Q: The target is protein S100 from Callorhinchus milii: MPSDLENAMLSLMAIFHKYSEKEGSKGSLSNSELKDLFKGELGCFLKNQKDEKAVDKIMADLDHNGDGTVDFQEFAILVISLTIACHEQFQKS

The starting minibinder is: SNLKKKFLNLLKFFLRLIGIVRGVSRDEFESKSRRIKAELKRRFPNFDEDDNLRLVPVLGSLKKRTYTVAVFIVVDDDEEADEYERIIREILNQ

Predicted structure:
Amino acid sequence: MPSDLENAMLSLMAIFHKYSEKEGSKGSLSNSELKDLFKGELGCFLKNQKDEKAVDKIMADLDHNGDGTVDFQEFAILVISLTIACHEQFQKS
Amino acid sequence: SNLKKKFLNLLKFFLRLIGIVRGVSRDEFESKSRRIKAELKRRFPNFDEDDNLRLVPVLGSLKKRTYTVAVFIVVDDDEEADEYERIIREILNQ
């Protein structure tokens, strides 16, 4: 039986694939898929981040190979960075 | 006390992701961090580097000794947050 931590990791992978398989290359997120993911999965944690221009800038920051997509490694960095930022805020409250 | 209730209080703050910078050396990270903090302190009398700014380094390459750094702000006024963002992105692009 997977642990709670292992289940969280499996959910992270499943969410990435849920959105990356909507269009074109199923191994990466397009700009529109990333916007869908932000809206559908991060609406509470990043409620002030729904400006489409801001998401475009984040996509450009993450797209290391210049093909207009974000791979799983880049997605994981985003999620972990957000988790760390939120945890730091929790420690101050 | 319910730990879940404490985590839900995180939804009360105004977190905004400003940018992500790849391939950053430790020296470059420290230099940019100092410049960002100095400029924000100069422009905003109420700026608190421990409350309003989150710089999150994640190891990008052990061999190259570089990091990916995510930059967040916690600022409840949208116009002020836009100014923070402009200043921070200008420095990150140098």

Where do they meet?

A: The binder's first helix lies against target F90, while its strands cover a largely hydrophobic surface including target I58, L62, I77, L82 and A85. Salt bridges to target D61, E74, E88 and K92 border the site. Every structure and outcome here is a prediction, with no measured affinity behind it. Each step mutates the parent, the best binder so far.

Q: What would you expect F7→W, D50→W and R89→K to do to binding?

A: Probably weaken it. No reliable pose emerges. In the parent, F7 touches target F90, D50 hydrogen-bonds to target K92 through a backbone contact, and R89 pairs with target D61. The tryptophans may be too bulky, but nothing separates the mutations.

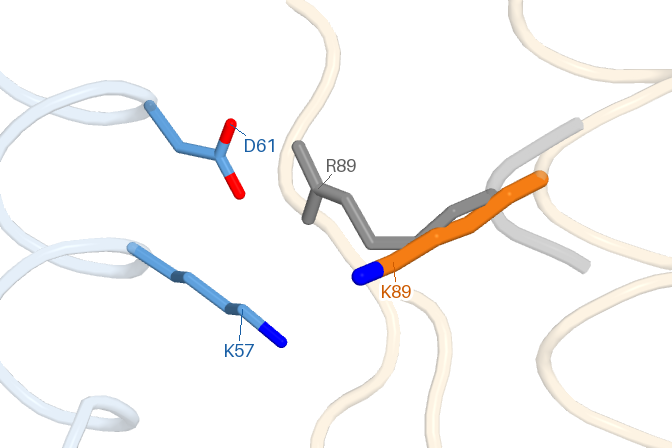
R89→K beside target K57 and D61, with the old side chain gray, the new orange and target residues blue. Only one of the repeated predictions is pictured each time, with dashes for its possible hydrogen bonds; only those that persist from model to model count as bonds in the text.

Q: Is the L3→K, L10→K, K63→R variant better, worse or the same?

A: The same, as predicted, so the parent stays. Position 3 lets go of target F90, while K10 trades target C86 and Q89 for S93 and keeps F90. Position 63 remains outside the interface. This face of the first helix seems to tolerate charge.

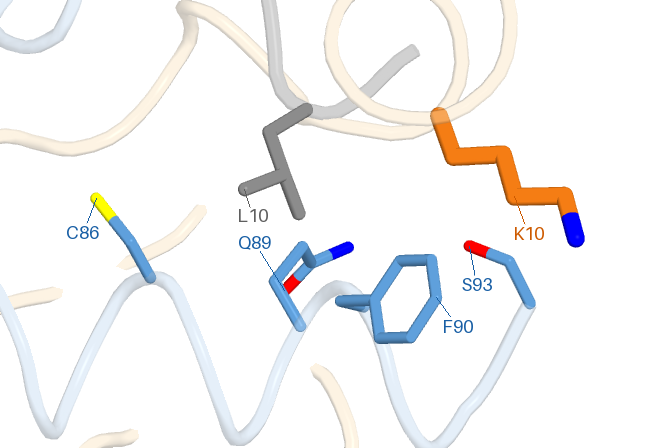
L10→K with target C86, Q89, F90 and S93.

Q: Would K6→Y with F72→L be worth keeping?

A: No, predicted binding declines, and the pose becomes uncertain. The parent's K6 touches target F90, and F72, on the third strand, covers target S81, L82 and A85. Leucine may fill that space less well.

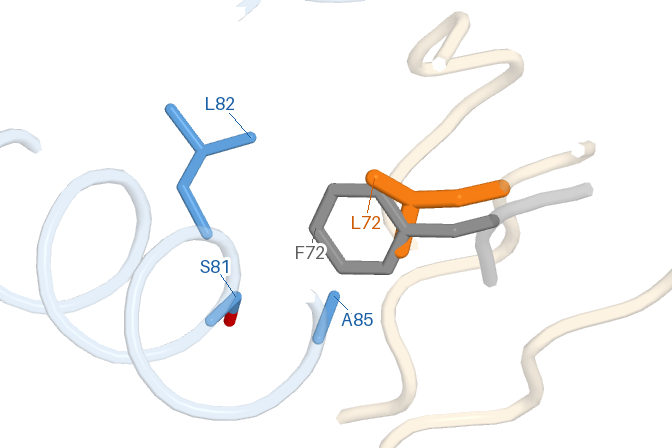
F72→L with target S81, L82 and A85.

Q: After K6→M, R22→Y, V58→F and V74→D, does the binder attach better?

A: No, far less well in the prediction, with no dependable pose. Tyrosine cannot reproduce R22's salt bridge to target E74, and aspartate puts charge where V74 meets target Q89. Either could contribute, as could the other mutations.

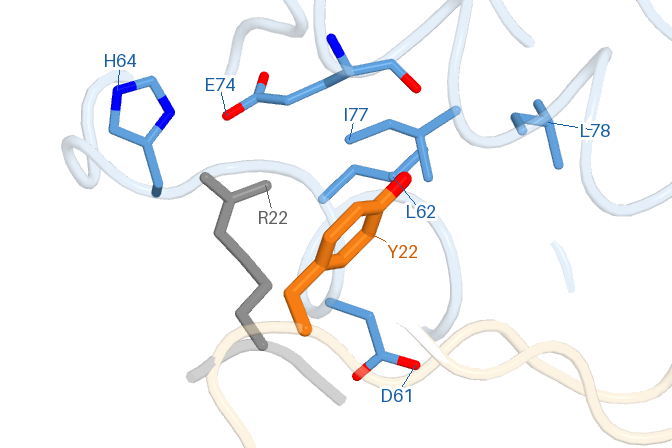
R22→Y laid onto the parent's pose, with target D61, L62, H64, E74, I77 and L78.

Q: Do L10→A, F13→E and R54→I raise binding?

A: They don't; predicted binding is flat, and the parent stays. A10 loses target F90, and E13 only grazes target N48 and Q89. I54 gives up the salt bridge to target E88 and the hydrogen bond to Q89, but escapes target K92's like charge and rests against A85. Losses and gains may cancel.

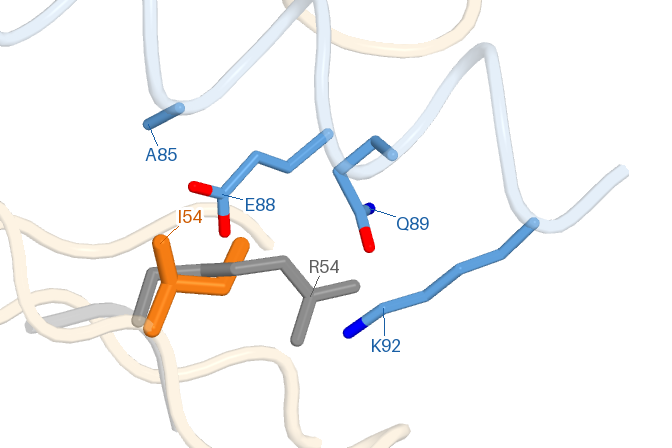
R54→I with target A85, E88, Q89 and K92.

Q: Would you keep or drop L3→I, F14→M and F72→V?

A: Drop them; predicted binding suffers badly, and no pose is trustworthy. The parent's L3 touches target F90 and F14 touches target N48. Position 72 shrinks again, possibly leaving a gap over target L82 and A85.

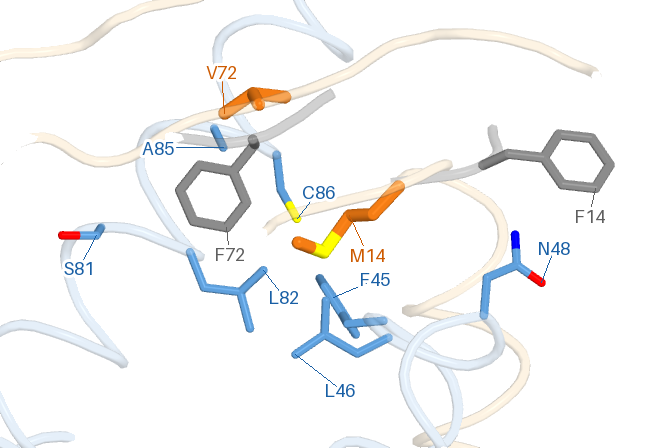
F72→V and F14→M laid onto the parent's pose, near target F45, N48, L82 and A85.

Q: What should F13→I and R22→K do to binding?

A: Probably weaken it. The parent's F13 meets target Q89, and R22 meets target H64 and E74. Both mutations preserve the general chemistry, and without a firm pose the loss is unexplained.

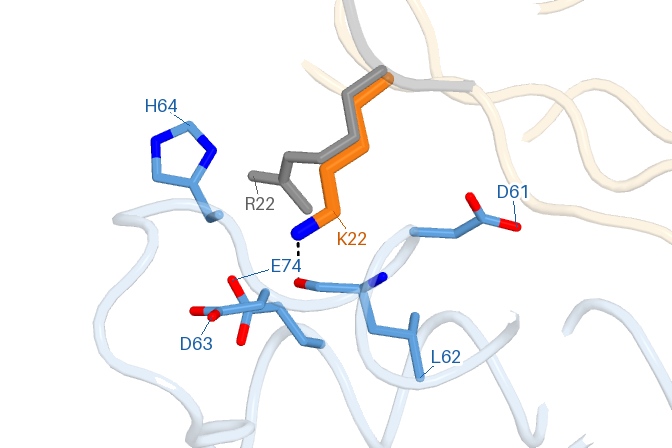
R22→K with target D61, L62, D63, H64 and E74.

Q: How does F13→H, R16→Y, L17→V and F72→L compare with the parent?

A: Worse, by prediction, with the pose unresolved. L17 on the first strand normally rests against target I58. Shortening both it and F72 may loosen the hydrophobic centre, though the other mutations cloud that reading.

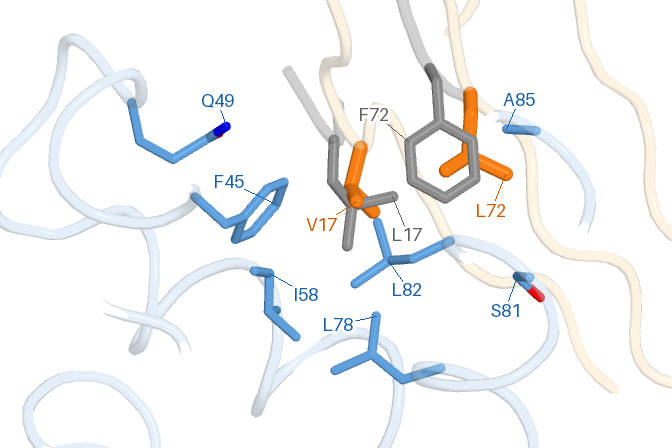
L17→V and F72→L near target I58, L78, S81, L82 and A85.

Q: Are L17→T, L59→P, V74→N and R86→K worth adopting?

A: No, computed binding falls sharply, leaving no credible pose. Polar groups replace nonpolar ones facing target I58 and Q89. L59 and R86 have no lasting target contact, but proline could disrupt the second strand.

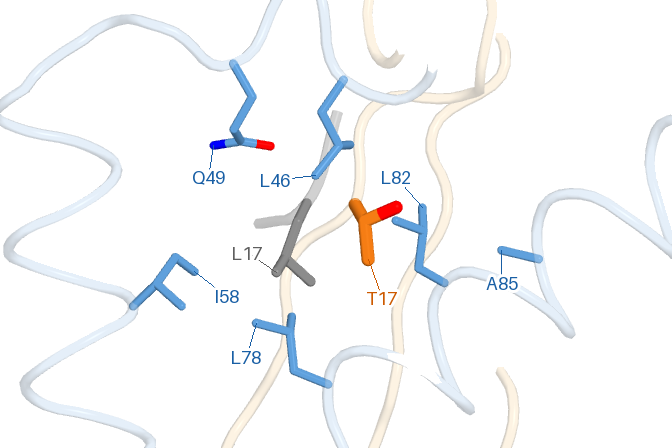
L17→T laid onto the parent's pose, near target L46, I58, L78 and L82.

Q: Does the binder attach better with L15→F and R22→K?

A: No, it is predicted to attach less well, and its placement is uncertain. The parent's L15 sits against target A85, where a rigid ring may not fit. R22→K could also contribute.

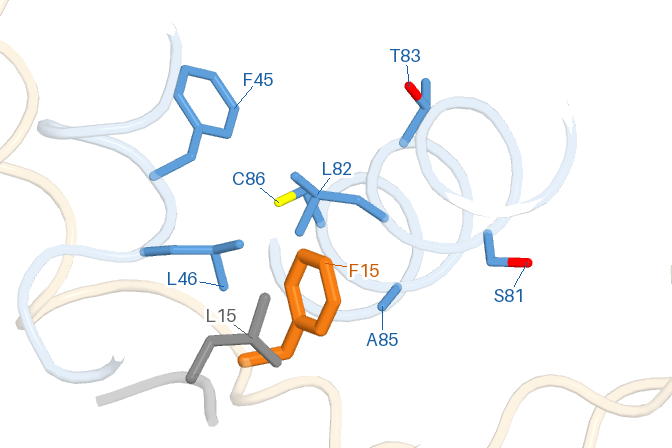
L15→F laid onto the parent's pose, near target F45, L46, L82, A85 and C86.

Q: Do R16→Y, R22→K and A70→H raise binding?

A: They do in the prediction, and this becomes the parent. A70 only brushed target S81; H70 hydrogen-bonds to it and reaches target I77 and L78, suiting a patch that is partly polar and partly greasy. Y16 leans on target K47. K22 keeps the bridge to target E74 and adds a hydrogen bond to target L62's backbone, while L15 gains a backbone pairing with target K47. The mutations at 16 and 22 both appeared in weaker variants, which suggests H70 matters without proving it.

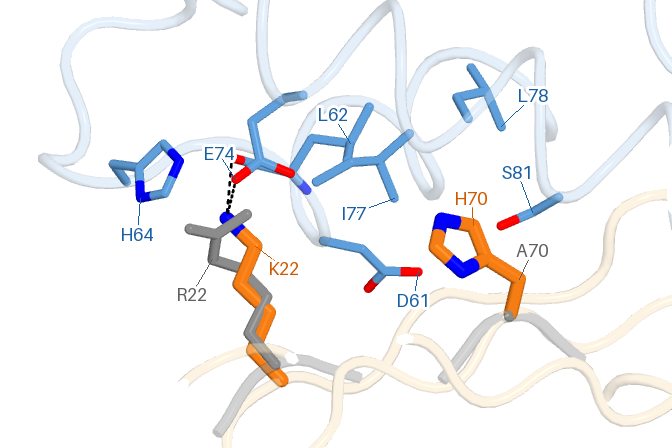
R22→K and A70→H with target L62, E74, I77, L78 and S81.

Q: Keep or drop L11→M, L17→M and K22→F?

A: Drop them; modelled binding suffers. M11 moves from target F45 to C86 and F90, and M17 adds target L78. F22 touches target D61, L62 and H64 but forfeits the salt bridge and hydrogen bond, a plausible cost on this acidic edge.

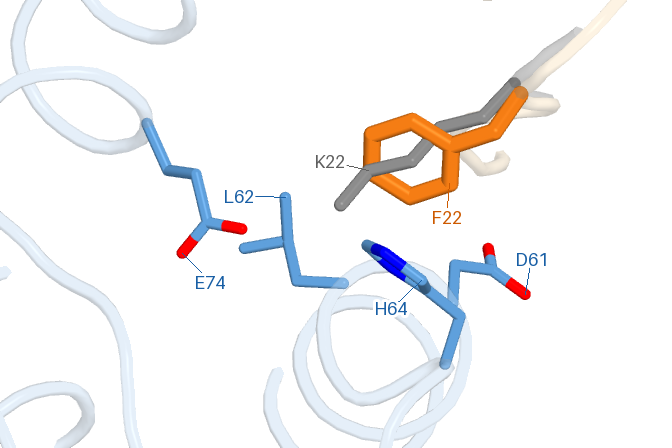
K22→F with target D61, L62, H64 and E74.

Q: What do you expect from L15→G and H70→A?

A: Probably much weaker binding, with no settled pose. Glycine removes the side chain resting on target L46 and may loosen the backbone pairing with target K47. Alanine cannot hydrogen-bond to target S81 as H70 does.

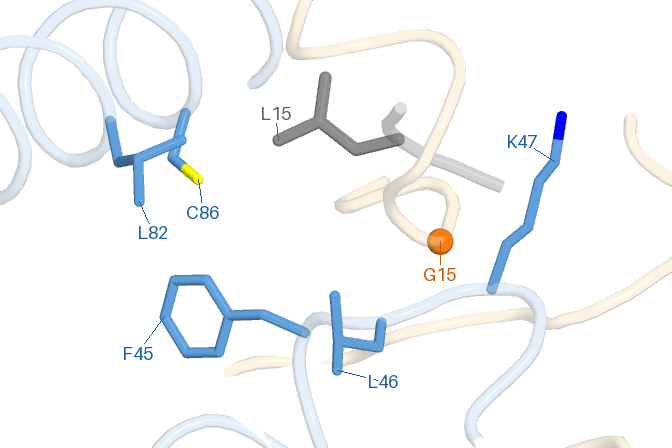
L15→G with target F45, L46, K47, L82 and C86.

Q: Is F7→A, L10→N and F72→W better, worse or the same?

A: Far worse, as computed. A7 and N10 still touch target F90, though with less hydrophobic surface. W72 swaps target L46 for L78 and hydrogen-bonds to target S81, while L15 also loses target L46. Thinner helix contacts or crowding by tryptophan could be responsible.

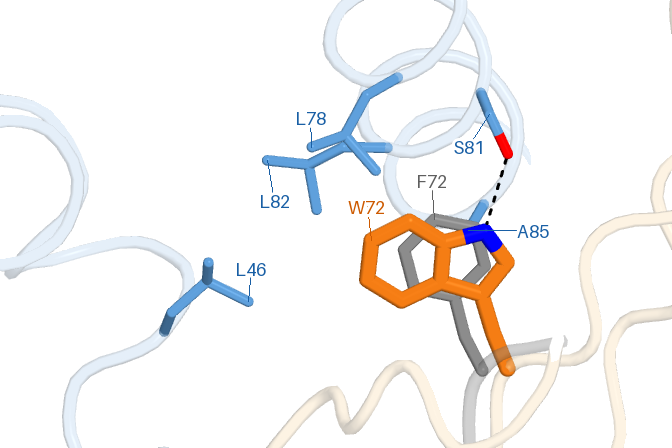
F72→W with target L46, L78, S81, L82 and A85.

Q: Would F7→V, L15→Y and L17→D be worth keeping?

A: No, predicted binding declines steeply, and no pose holds up. The parent's residues meet target F90, L46 and I58 respectively. Aspartate would bring charge into a greasy pocket, and tyrosine may crowd position 15.

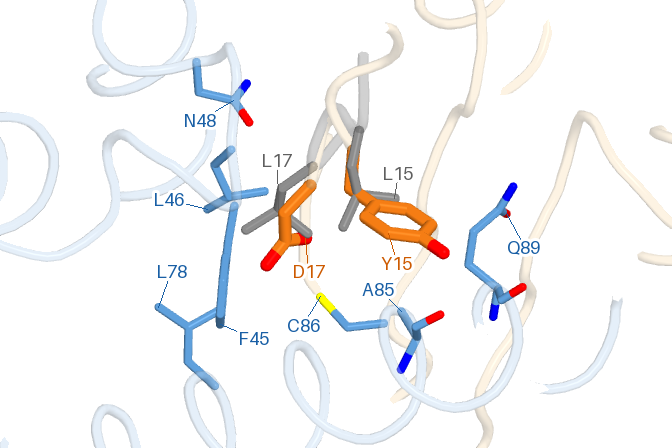
L15→Y and L17→D laid onto the parent's pose, near target F45, L46, N48, L78 and A85.

Q: After K12→P, F13→I, G60→T and Y67→F, does it attach better?

A: Yes, it is predicted to, and all are carried forward. F13 only skimmed target K47, whereas I13 nestles against target C86, Q89 and F90. T60 brushes target I77; P12 and F67 make no lasting contact. Since F13→I also appeared in a weaker variant, context seems important; proline may shape the loop to suit it.

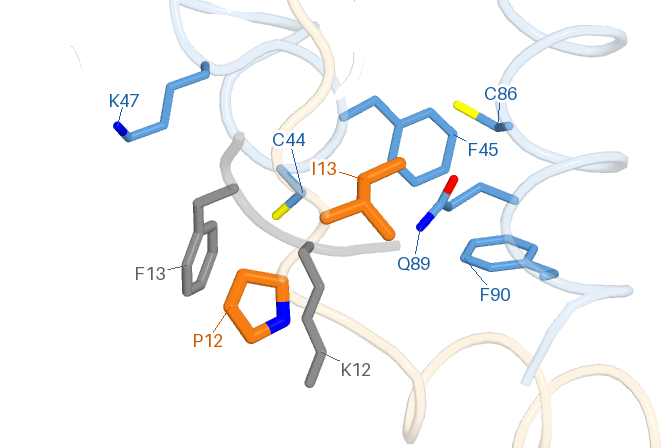
F13→I and K12→P near target K47, C86, Q89 and F90.

Q: Do L55→I and V75→T raise binding?

A: They do, by prediction, giving a new parent. Neither position steadily touches the target, before or after. Elsewhere L17 gains target L78 and T68 regains target I77, while F72 loses target L46. The effect may be indirect, as these β-branched residues could subtly adjust the sheet.

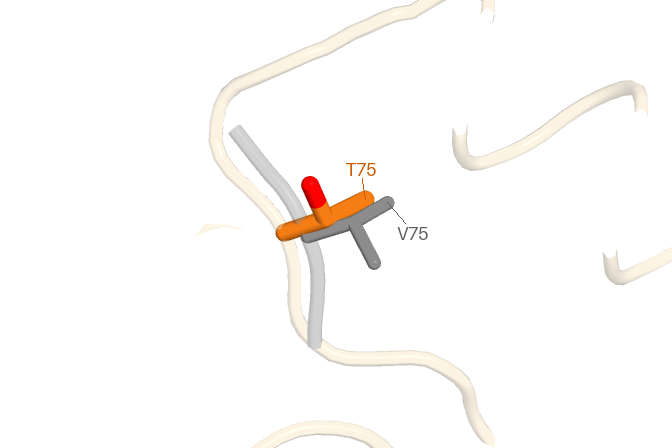
V75→T, with no target residue close enough to draw.

Q: Would you keep L15→Y, Y16→K and G19→Y?

A: Drop them; predicted binding suffers heavily, and the pose is unreliable. Tyrosine again replaces L15, which sits against target L46 and A85. Lysine would face target K47's like charge, and Y19 adds bulk near target I58 and D61.

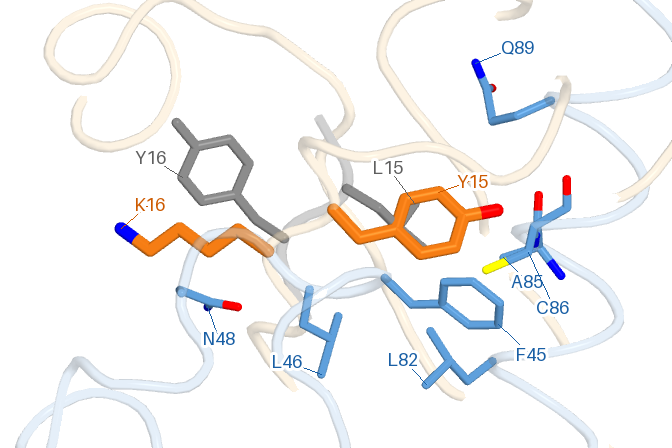
L15→Y and Y16→K laid onto the parent's pose, near target F45, L46, N48 and A85.

Q: What should Y16→R and G19→N do to binding?

A: Probably weaken it greatly. Y16 hydrogen-bonds to target K47; R16 loses that bond and brings a like charge close. N19 gains a hydrogen bond to target D61, but L11, L17 and K22 lose packing against target F90, F38 and L62 respectively. Repulsion or the loss of glycine could explain it.

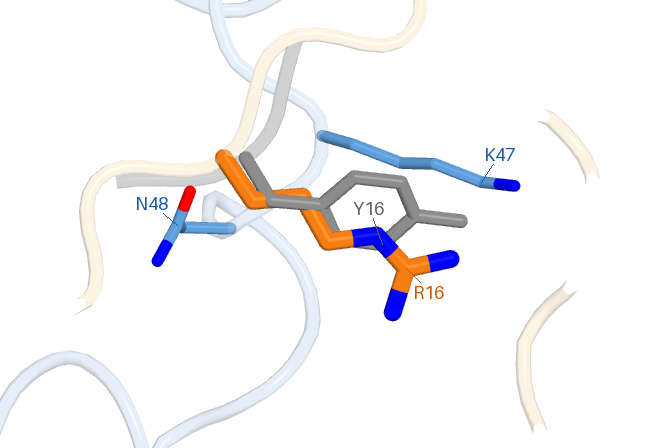
Y16→R with target K47 and N48.

Q: Which design is best overall?

A: The one from step 17, predicted to bind far better than the start, with a confidently modelled interface. It carries K12→P, F13→I, R16→Y, R22→K, L55→I, G60→T, Y67→F, A70→H and V75→T.

Its sequence is: SNLKKKFLNLLPIFLYLIGIVKGVSRDEFESKSRRIKAELKRRFPNFDEDDNLRIVPVLTSLKKRTFTVHVFIVTDDDEEADEYERIIREILNQ

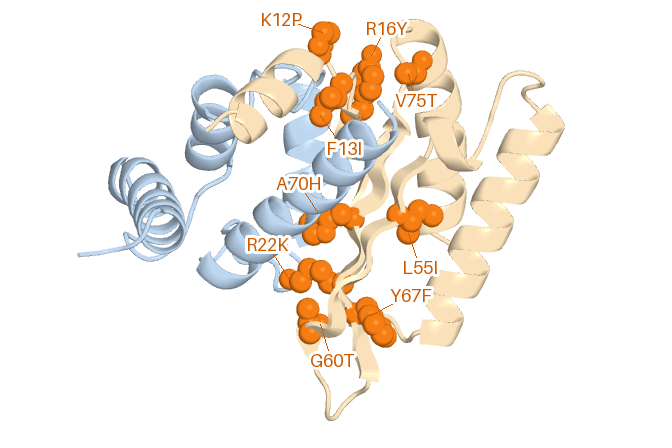
The final complex, with the target pale blue, the binder pale orange and mutated side chains as orange spheres.

Q: What does this target want from a binder?

A: The predictions favor a hydrophobic centre: binder L15 against target L46 and A85, L17 against target F38, I58 and L78, and F72 over target S81, L82 and A85. Every variant altering these does worse, though always alongside other mutations. Binder F7 and I13 cover target F90, and the first strand makes backbone hydrogen bonds with target K47, N48 and D61.

Around that centre, they favor matched polar groups: binder H70 for target S81, Y16 for target K47, and positive residues at 22 and 89 for target E74 and D61. Binder positions 3, 10 and 54 appear more forgiving.

They disfavor resizing binder residues 15 or 72, making 17 polar, placing an aromatic ring at 22, or putting positive charge at 16 beside target K47.